Student: These are the two sequences, each numbered sequentially from its first residue.
Target, an emp24/gp25L/p24 family protein from Lachnospiraceae: MDTDFYNIAFEQMNSTHSHNIDMDAGESIKVKIISKSGKISVQVYNEDDQPVYRGDDVTDAEFEIQINEKGTYRLCVSGKKAKGHVIFSRCKEEKDIKNE
Starting binder, a nanobody: QVQLVESGGGSVQPGESLRLSCQASGRSISSLDVAWYRQAPGKQRELVARIDLGGSTTYGDSAWGRFTISRDNTRNTVYLQMTSLNVEDTAVYYCNGELYLGSSSNWGIFYWGRGTQVTVSS

In silico complex, binder last:
């Protein structure tokens, strides 16, 4: 279990916020989205500035993004009169338990 | 873990042909929209060709008329047949797979291969 994460809560957001996080291959980014009102968009980009996830006007969701390449990933959250919460967490595979 | 592995790159002379392959593992290629992108040093990555789940194809301006994308679900592979290559086609070619989440449009996870180098020089 990892604790590196980006956690943003907003009451009426009309902007874009970003956060960089270093990831290793085989890890995942867990994303939790709670949309109470307005519009929320979320994107995740790799070091080549290419999307590994894109969601426009998303609703409540929880999912994982597989990381295939070690590198710095850019997490973007955008809103239009947005109220809600977006949480990014690092998930390591259970390989530490099974990698003997 | 889903992986996309490109192969078939190499060095060729202008006018020659190459066939690139993108093989998926960990997931059926039939579940992905698949695209080829390329990136030359110092340039933005650009779309070369895309094939969607229904088999419809889209080509970037630089590839139109010369390149063909095709899907072989039995081999879990997508191909890019490149003909009439010229020096401007020199780039790293990347396979991209898009997995749509849920029933909503505009939601997707993208899988990227590590790329295969294509070099065209006389």
């Amino acid at each position: 279990m990892d604790t590196d994460f980006y956690n943003i809560a907003f009451e009426q957001m009309n902007s874009t916020h970003s956060h960089n996080i270093d990831m290793d291959a085989g890890e995942s980014i867990k994303v939790k989205i709670i949309s109470k009102s307005g519009k929320i968009s979320v994107q995740v980009y790799n070091e080549d500035d290419q999307p590994v996830y894109r969601g426009d006007d998303v609703t409540d969701a929880e999912f994982e993004i597989q990381i295939n390449e070690k590198g710095t990933y850019r997490l973007c959250v955008s809103g239009k009169k947005a109220k809600g919460h977006v949480i990014f967490s690092r998930c390591k595979e259970e390989k530490d338990i099974k990698n003997e | 873990q889903v992986q996309l592995v490109e192969s078939g790159g190499g060095s060729v002379q202008p006018g020659e042909s190459l066939r690139l392959s993108c093989q998926a593992s960990g997931r059926s290629i039939s579940s992905l929209d698949v695209a080829w992108y390329r990136q030359a040093p110092g340039k933005q990555r650009e779309l070369v060709a895309r094939i969607d789940l229904g088999g419809s194809t889209t080509y970037g301006d630089s590839a139109w008329g010369r390149f063909t994308i095709s899907r072989d679900n039995t081999r879990n592979t997508v191909y890019l047949q490149m003909t009439s290559l010229n020096v401007e086609d020199t780039a790293v070619y990347y396979c991209n797979g898009e997995l749509y989440l849920g029933s909503s449009s505009n939601w997707g996870i993208f899988y990227w291969g590590r790329g295969t180098q294509v070099t065209v020089s006389s």
Where on the target does the binder sit, and what holds it there?

Tutor: It sits along target residues 46 to 69, where strands carry V52, Y53, R54, G55, D56, A61 and F63, and loops carry D48, P51, V58 and E69. The binder's long third loop, CDR3, supplies the middle of the contact. The backbones of its N106, G108 and F110 hydrogen-bond with those of target D56, R54 and V52, while the side chains of L101, W107 and F110 lie against Y53, V58, F63 and their neighbors. The framework holds the edges: R45 pairs with D48, R114 with E69, W112 meets Q50 and P51, and Q1 and V2 reach Q66 and N68. All of this, the structures and every verdict on binding alike, comes from a model's computed scoring and not from the bench, so whether any of these designs truly binds is unknown.

Student: Take W to F at position 107, in the CDR3. Does this candidate retain, exceed or fall short of the predicted binding of the starting design?

Tutor: It retains it, by prediction. W107 rests against target G55, V58, T59 and A61. F107 keeps G55 and V58 but gives up T59 and A61. Phenylalanine is smaller yet still aromatic and greasy, which may be why the shorter reach costs so little. The starting design remains the best design so far, with W at 107.

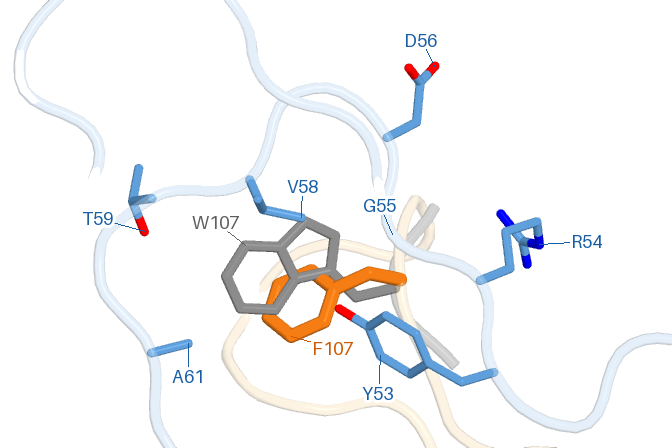
W to F at position 107, with the old side chain in gray, the new one in orange and target residues including G55, V58, T59 and A61 in blue. These views use one predicted model apiece and draw its polar contacts as dashes; the text counts only contacts that most of the models share.

Student: Suppose two CDR3 mutations were present together, E to D at position 98 and N to D at position 106. Would this become a poorer binder of the target?

Tutor: Yes, a much poorer one is predicted. E98 has no steady contact with the target to begin with, but N106 shares a backbone hydrogen bond with target D56. In the variant, the model cannot place either new residue with confidence. One likely factor is charge, since D106 would bring a negative group close to the negative D56. The two mutations came as a pair, though, so the drop can't be pinned on either. Neither is carried forward.

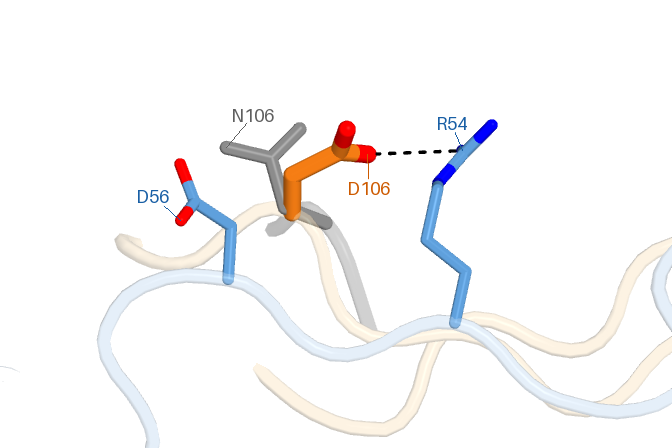
N to D at position 106, shown with target residues R54 and D56.

Student: How would binding shift if the binder took on G to S at position 108, in the middle of the CDR3?

Tutor: It would probably strengthen. The listed contact is the same before and after: the backbone at 108 hydrogen-bonds with the backbone of target R54. The serine side chain adds no target contact of its own, so the contacts don't explain the gain. What can be said is that a small polar side chain appears to fit here without disturbing that bond. S108 is carried forward, and this becomes the best design so far.

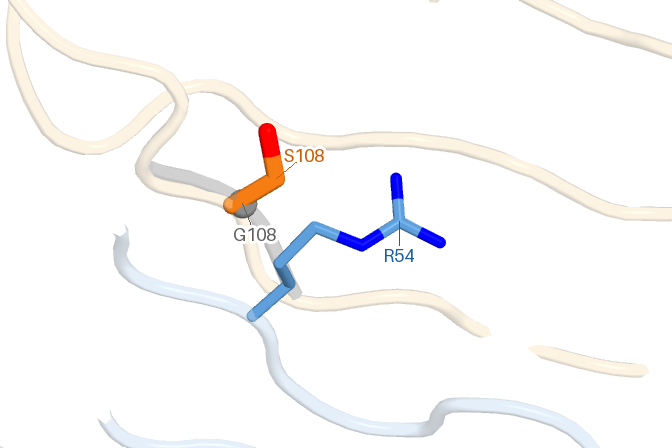
G to S at position 108, shown with target residue R54.

Student: With S108 in place, what is the expected outcome of W to Y at position 107?

Tutor: Probably unchanged binding. In the best design so far, W107 hydrogen-bonds to target Y53 and also lies against Y53, G55, V58 and A61. Y107 keeps only V58. That is a lot of contact to lose for no predicted change, and the contacts alone don't account for it. As with phenylalanine, an aromatic ring remains, which may be part of the answer. W107 stays.

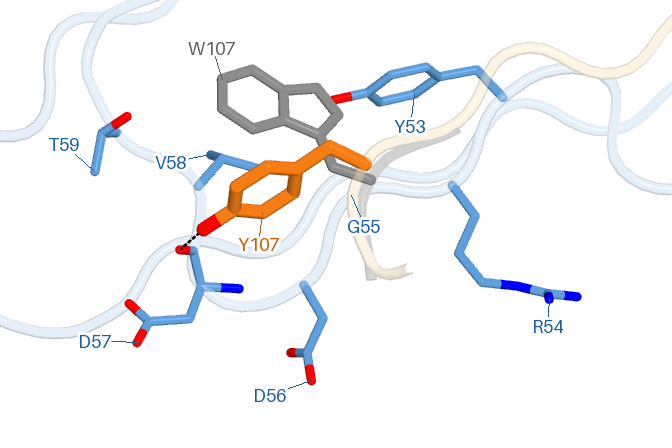
W to Y at position 107, shown with target residues including Y53, G55 and V58.

Student: Next is a pair, N to G at position 106 and S to D at position 108. Does it give the binder better predicted affinity than the best design so far has?

Tutor: No, poorer affinity is predicted. Both backbone hydrogen bonds survive, 106 with target D56 and 108 with target R54. D108 even gains a salt bridge with R54, as opposite charges allow. But G106 has no side chain, so the extra hydrogen bond and the contact that N106 made with D56 are gone, and L101 loses its touch on Y53. Those losses may outweigh the new salt bridge, though the pair doesn't show which mutation does the harm. N106 and S108 stay.

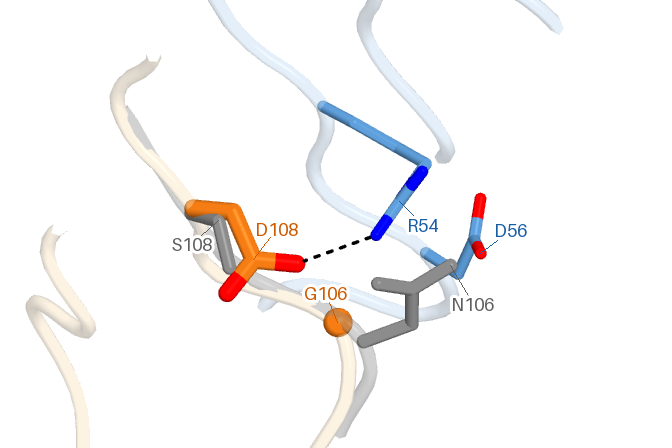
N to G at position 106 and S to D at position 108, shown with target residues R54 and D56.

Student: Now S to P at position 105 together with W to R at position 107. Does this candidate retain, exceed or fall short of the best design so far?

Tutor: It is predicted to exceed it. S105 only grazes target D56, and P105 has no steady contact at all. R107 keeps G55 and V58 but drops the hydrogen bond to Y53 and the contacts with Y53 and A61. Next door, the side chain of N106 picks up a hydrogen bond to the backbone of D56. That gain may help, but the contacts don't settle the matter, and the two mutations can't be credited separately. P105 and R107 are both carried forward with S108.

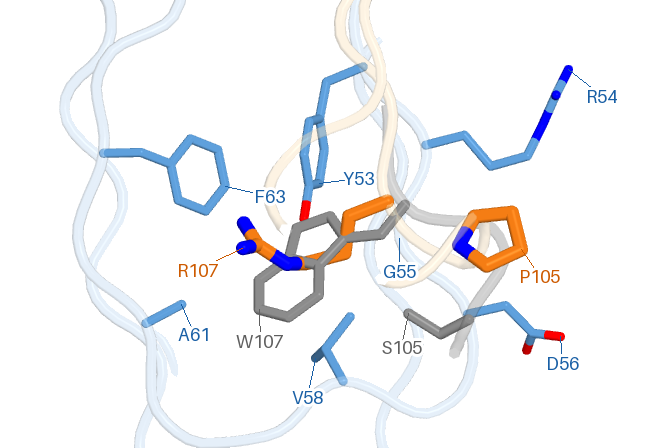
S to P at position 105 and W to R at position 107, shown with target residues including Y53, G55, D56 and V58.

Student: Suppose R to K were present at position 107. Would this become a poorer binder?

Tutor: Yes, a poorer one is expected. R107 lies against target G55 and V58, while K107 keeps only V58. Both side chains are positively charged, so charge alone probably isn't what makes arginine the better of the two. R107 stays.

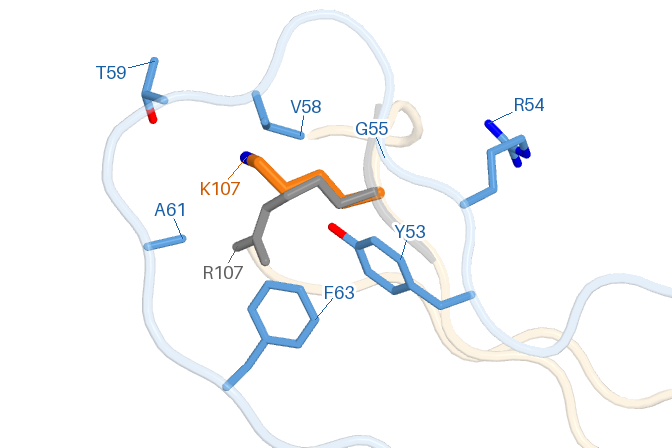
R to K at position 107, shown with target residues including G55 and V58.

Student: How would binding shift if R to K at position 107 came together with F to W at position 110, near the end of the CDR3?

Tutor: It would likely weaken, and by a large margin. F110 lies against target P51, V52, Y53 and R54, and its backbone hydrogen-bonds with that of V52. W110 keeps the backbone bond and most of those contacts but loses Y53. K107 now touches Y53 as well as V58. K107 alone was already predicted to cost something, and the fall here is deeper, so W110 probably adds a penalty, perhaps because tryptophan is bulkier than this spot allows. R107 and F110 stay.

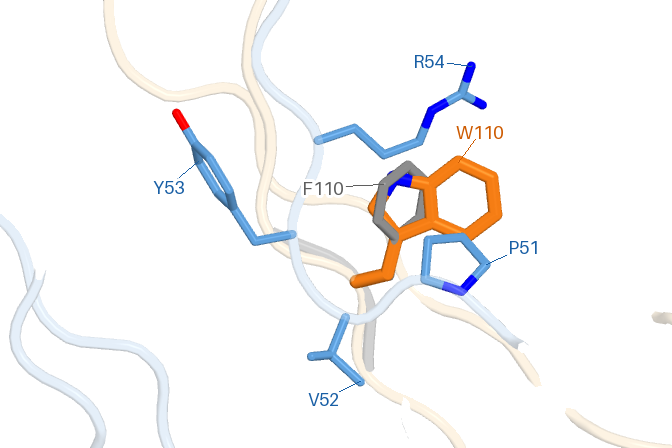
F to W at position 110, shown with target residues P51, V52, Y53 and R54.

Student: What is the expected outcome of R to N at position 107 with S to P at position 108?

Tutor: Probably much diminished binding. The best design so far has R107 against target G55 and V58, and the backbone of S108 bonded to that of R54. With both mutations, the model finds no reliable placement for either residue. Proline is poorly suited to backbone hydrogen bonding, which may matter at a position whose one listed contact is exactly that. N107 could also contribute, and nothing here separates them. Both are dropped.

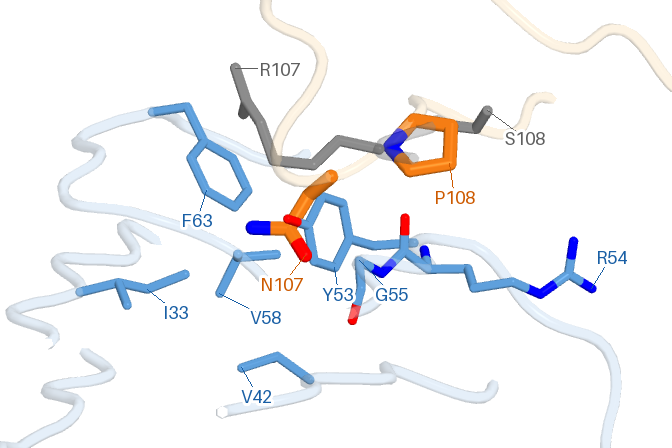
R to N at position 107 and S to P at position 108, with the variant laid onto the earlier design's pose, near target residues including Y53, R54, G55 and V58.

Student: Does I to R at position 109, also in the CDR3, give better predicted affinity than the best design so far has?

Tutor: No, poorer affinity. I109 makes only light contact with target V52, Y53 and E64. R109 looks busier: its side chain hydrogen-bonds to the backbones of V52 and Q66 and lies against I65, and the binder's E98 forms a salt bridge with target R54. Meanwhile V2 loses its backbone hydrogen bond to Q66, and R114 loses some contact with E69. The long, charged side chain may be upsetting the framework's hold at that edge. I109 stays.

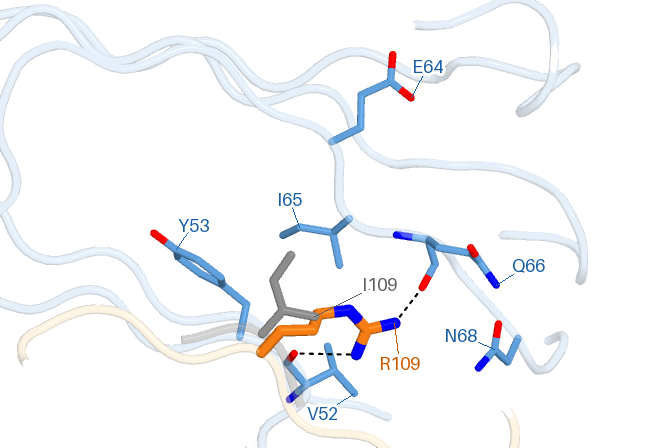
I to R at position 109, shown with target residues including V52, I65 and Q66.

Student: What about S to G at position 108, which puts the starting residue back? Does it retain, exceed or fall short of the best design so far?

Tutor: It falls short, by prediction. The backbone hydrogen bond with target R54 is still there, and the one listed loss is R114's contact against E69, some way along the interface. That is a thin explanation. Still, this mutation stands alone, so it suggests that serine is worth having over glycine even with P105 and R107 present. S108 stays.

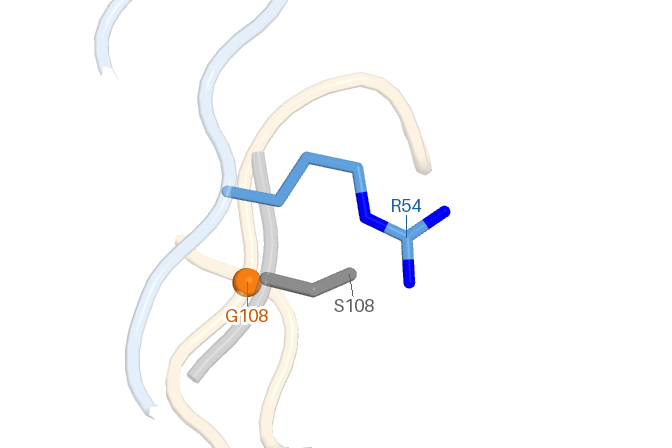
S to G at position 108, shown with target residue R54.

Student: Suppose S to Y were present at position 108 instead. Would this become a poorer binder?

Tutor: Yes, a far poorer one is predicted. Y108 keeps the backbone bond with target R54 and lies against R54 too. Other contacts appear, P105 with V58, and both R107 and I109 with Y53. Against that, N106 loses its side-chain hydrogen bond to the backbone of D56. Tyrosine is much larger than serine, and its bulk may force the loop to resettle less favorably. More contacts do not guarantee a better prediction. S108 stays.

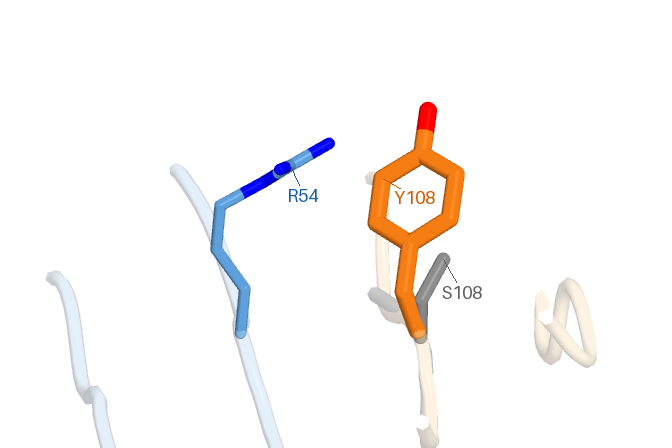
S to Y at position 108, shown with target residue R54.

Student: How would binding shift if the binder took on R to H at position 107?

Tutor: It would probably strengthen. R107 touches target G55 and V58. H107 gives up G55, keeps V58, and adds contact with Y53 and F63 along with a hydrogen bond to Y53. Histidine is both aromatic and polar, so it can plausibly meet the rings of Y53 and F63 and still hydrogen-bond. H107 is carried forward with P105 and S108, making this the best design so far.

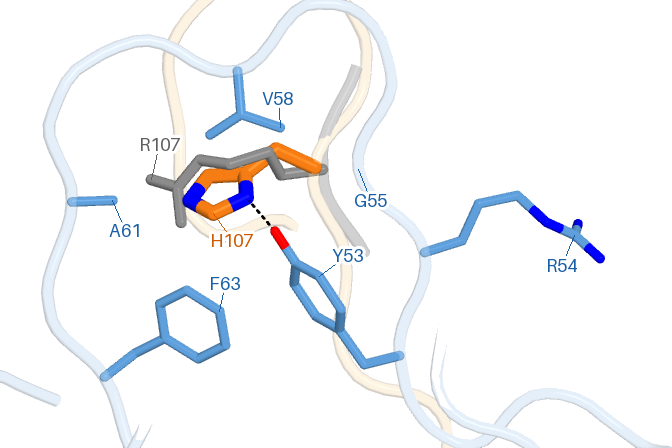
R to H at position 107, shown with target residues including Y53, V58 and F63.

Student: What is the expected outcome of S to T at position 108 with Y to R at position 111, the last CDR3 residue before W112?

Tutor: Probably diminished binding. T108 keeps the backbone bond with target R54. Y111 just brushes Q66, whereas the side chain of R111 hydrogen-bonds to the backbone of Q66. In the same model V2 loses its backbone hydrogen bonds to Q66 and N68, and R114 loses its salt bridge with E69. R111 may be displacing those framework contacts, but T108 changed at the same time, so the blame stays shared. S108 and Y111 stay.

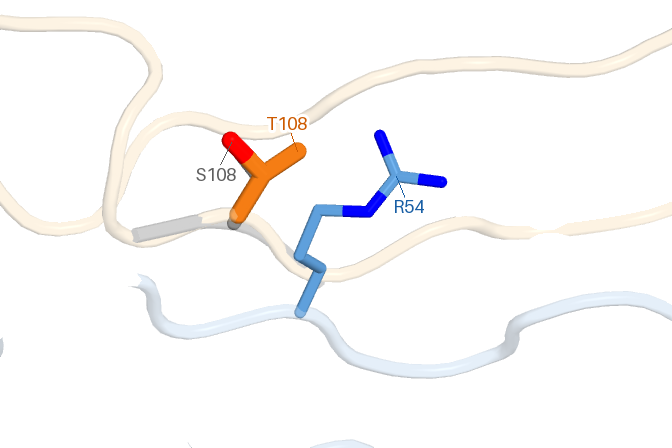
S to T at position 108, shown with target residue R54.

Student: Does L to P at position 101, early in the CDR3, give better predicted affinity than the best design so far has?

Tutor: No, poorer affinity. L101 lies against target Y53 and F63, and P101 has no steady contact with the target. Leucine's larger greasy side chain probably suits those two aromatic residues, and proline leaves them uncovered. L101 stays.

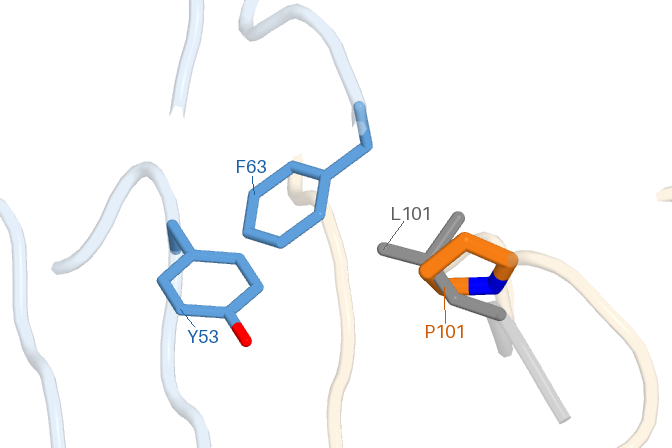
L to P at position 101, shown with target residues Y53 and F63.

Student: Consider P to Y at position 105. Does this candidate retain, exceed or fall short of the best design so far?

Tutor: It is predicted to retain it. P105 only skims target D56 and D57, and Y105 makes no steady contact. With so little at stake on the target, even a large change in side-chain size seems to be tolerated. P105 stays, since nothing is gained.

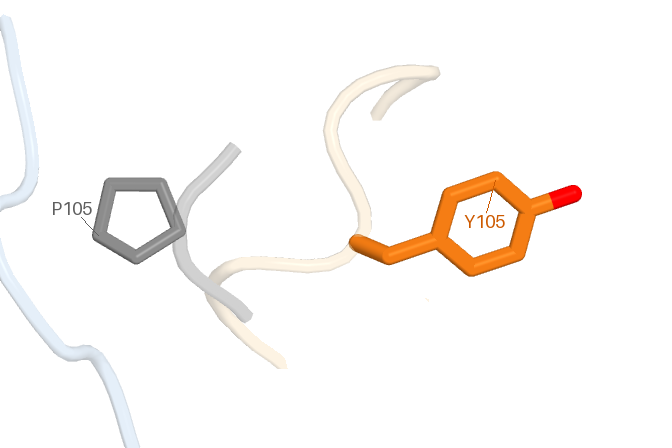
P to Y at position 105, with the old binder laid onto the new pose and no target residue close enough to be drawn.

Student: Suppose I to V at position 109 and F to Y at position 110 were present together. Would this become a poorer binder?

Tutor: No, about as good as before, by prediction. V109 keeps the same light contacts with target V52, Y53, E64 and I65. Y110 keeps P51, V52, Y53 and R54, plus the backbone bond with V52. Both swaps are modest, one greasy side chain for a slightly smaller one and one ring for a similar ring, which fits the lack of change. I109 and F110 stay.

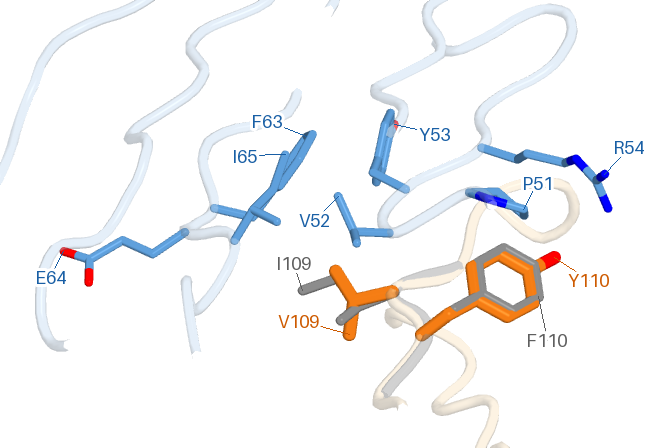
I to V at position 109 and F to Y at position 110, shown with target residues including P51, V52, Y53 and I65.

Student: How would binding shift if F to L were made at position 110?

Tutor: It would probably not shift. L110 touches the same four target residues, P51, V52, Y53 and R54, and keeps the backbone bond with V52. E98 also gains a salt bridge with R54, without any predicted benefit. Leucine is greasy like phenylalanine, so an aromatic ring doesn't seem essential here. F110 stays.

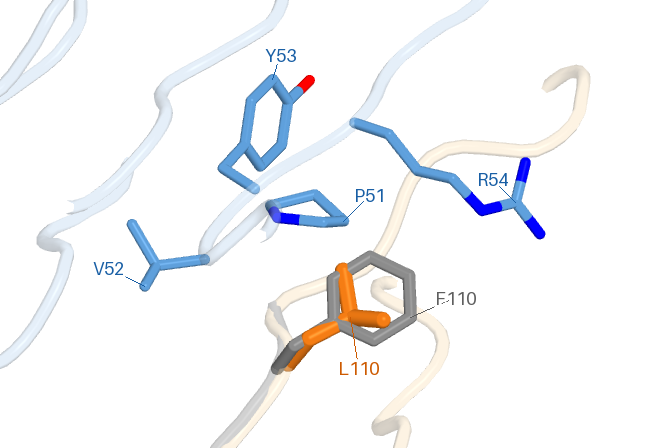
F to L at position 110, shown with target residues P51, V52, Y53 and R54.

Student: Which design ends up as the overall best?

Tutor: The one carrying S to P at position 105, W to H at position 107 and G to S at position 108. It is predicted to bind far better than the starting design, and the model is confident of its interface.
Final binder: QVQLVESGGGSVQPGESLRLSCQASGRSISSLDVAWYRQAPGKQRELVARIDLGGSTTYGDSAWGRFTISRDNTRNTVYLQMTSLNVEDTAVYYCNGELYLGSSPNHSIFYWGRGTQVTVSS

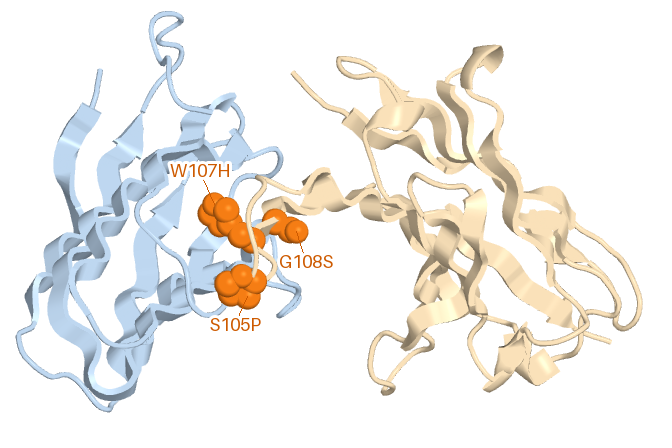
The whole final complex, with the target in pale blue, the binder in pale orange and the side chains that differ from the start as orange spheres.

Student: What, then, does this target want from a binder?

Tutor: The predictions favor a CDR3 whose backbone hydrogen-bonds with target V52, R54 and D56 through positions 110, 108 and 106. At 108 they favor serine: glycine is worse, tyrosine far worse, and aspartate, threonine and proline all appear in losing pairs. At 106 they favor keeping asparagine beside D56, though its replacements were only tried in pairs.

Position 107 faces Y53, V58 and F63, and histidine, aromatic and polar, does best there. Lysine is worse than arginine, so positive charge by itself is not the answer. Position 101 wants a greasy side chain such as leucine against Y53 and F63. Position 110 accepts phenylalanine or leucine, and probably tyrosine, while tryptophan looks too large. Position 109 does better greasy than as arginine, and 105 seems forgiving.

At the edges, the framework contacts of V2 with Q66 and N68, and of R114 with E69, look worth protecting. Both candidates that put an arginine at 109 or 111 lost part of that hold and were predicted to be worse, although the one at 111 came with a second mutation. The wider caution is against judging by contacts alone, because several candidates gained them and were still predicted to bind less well.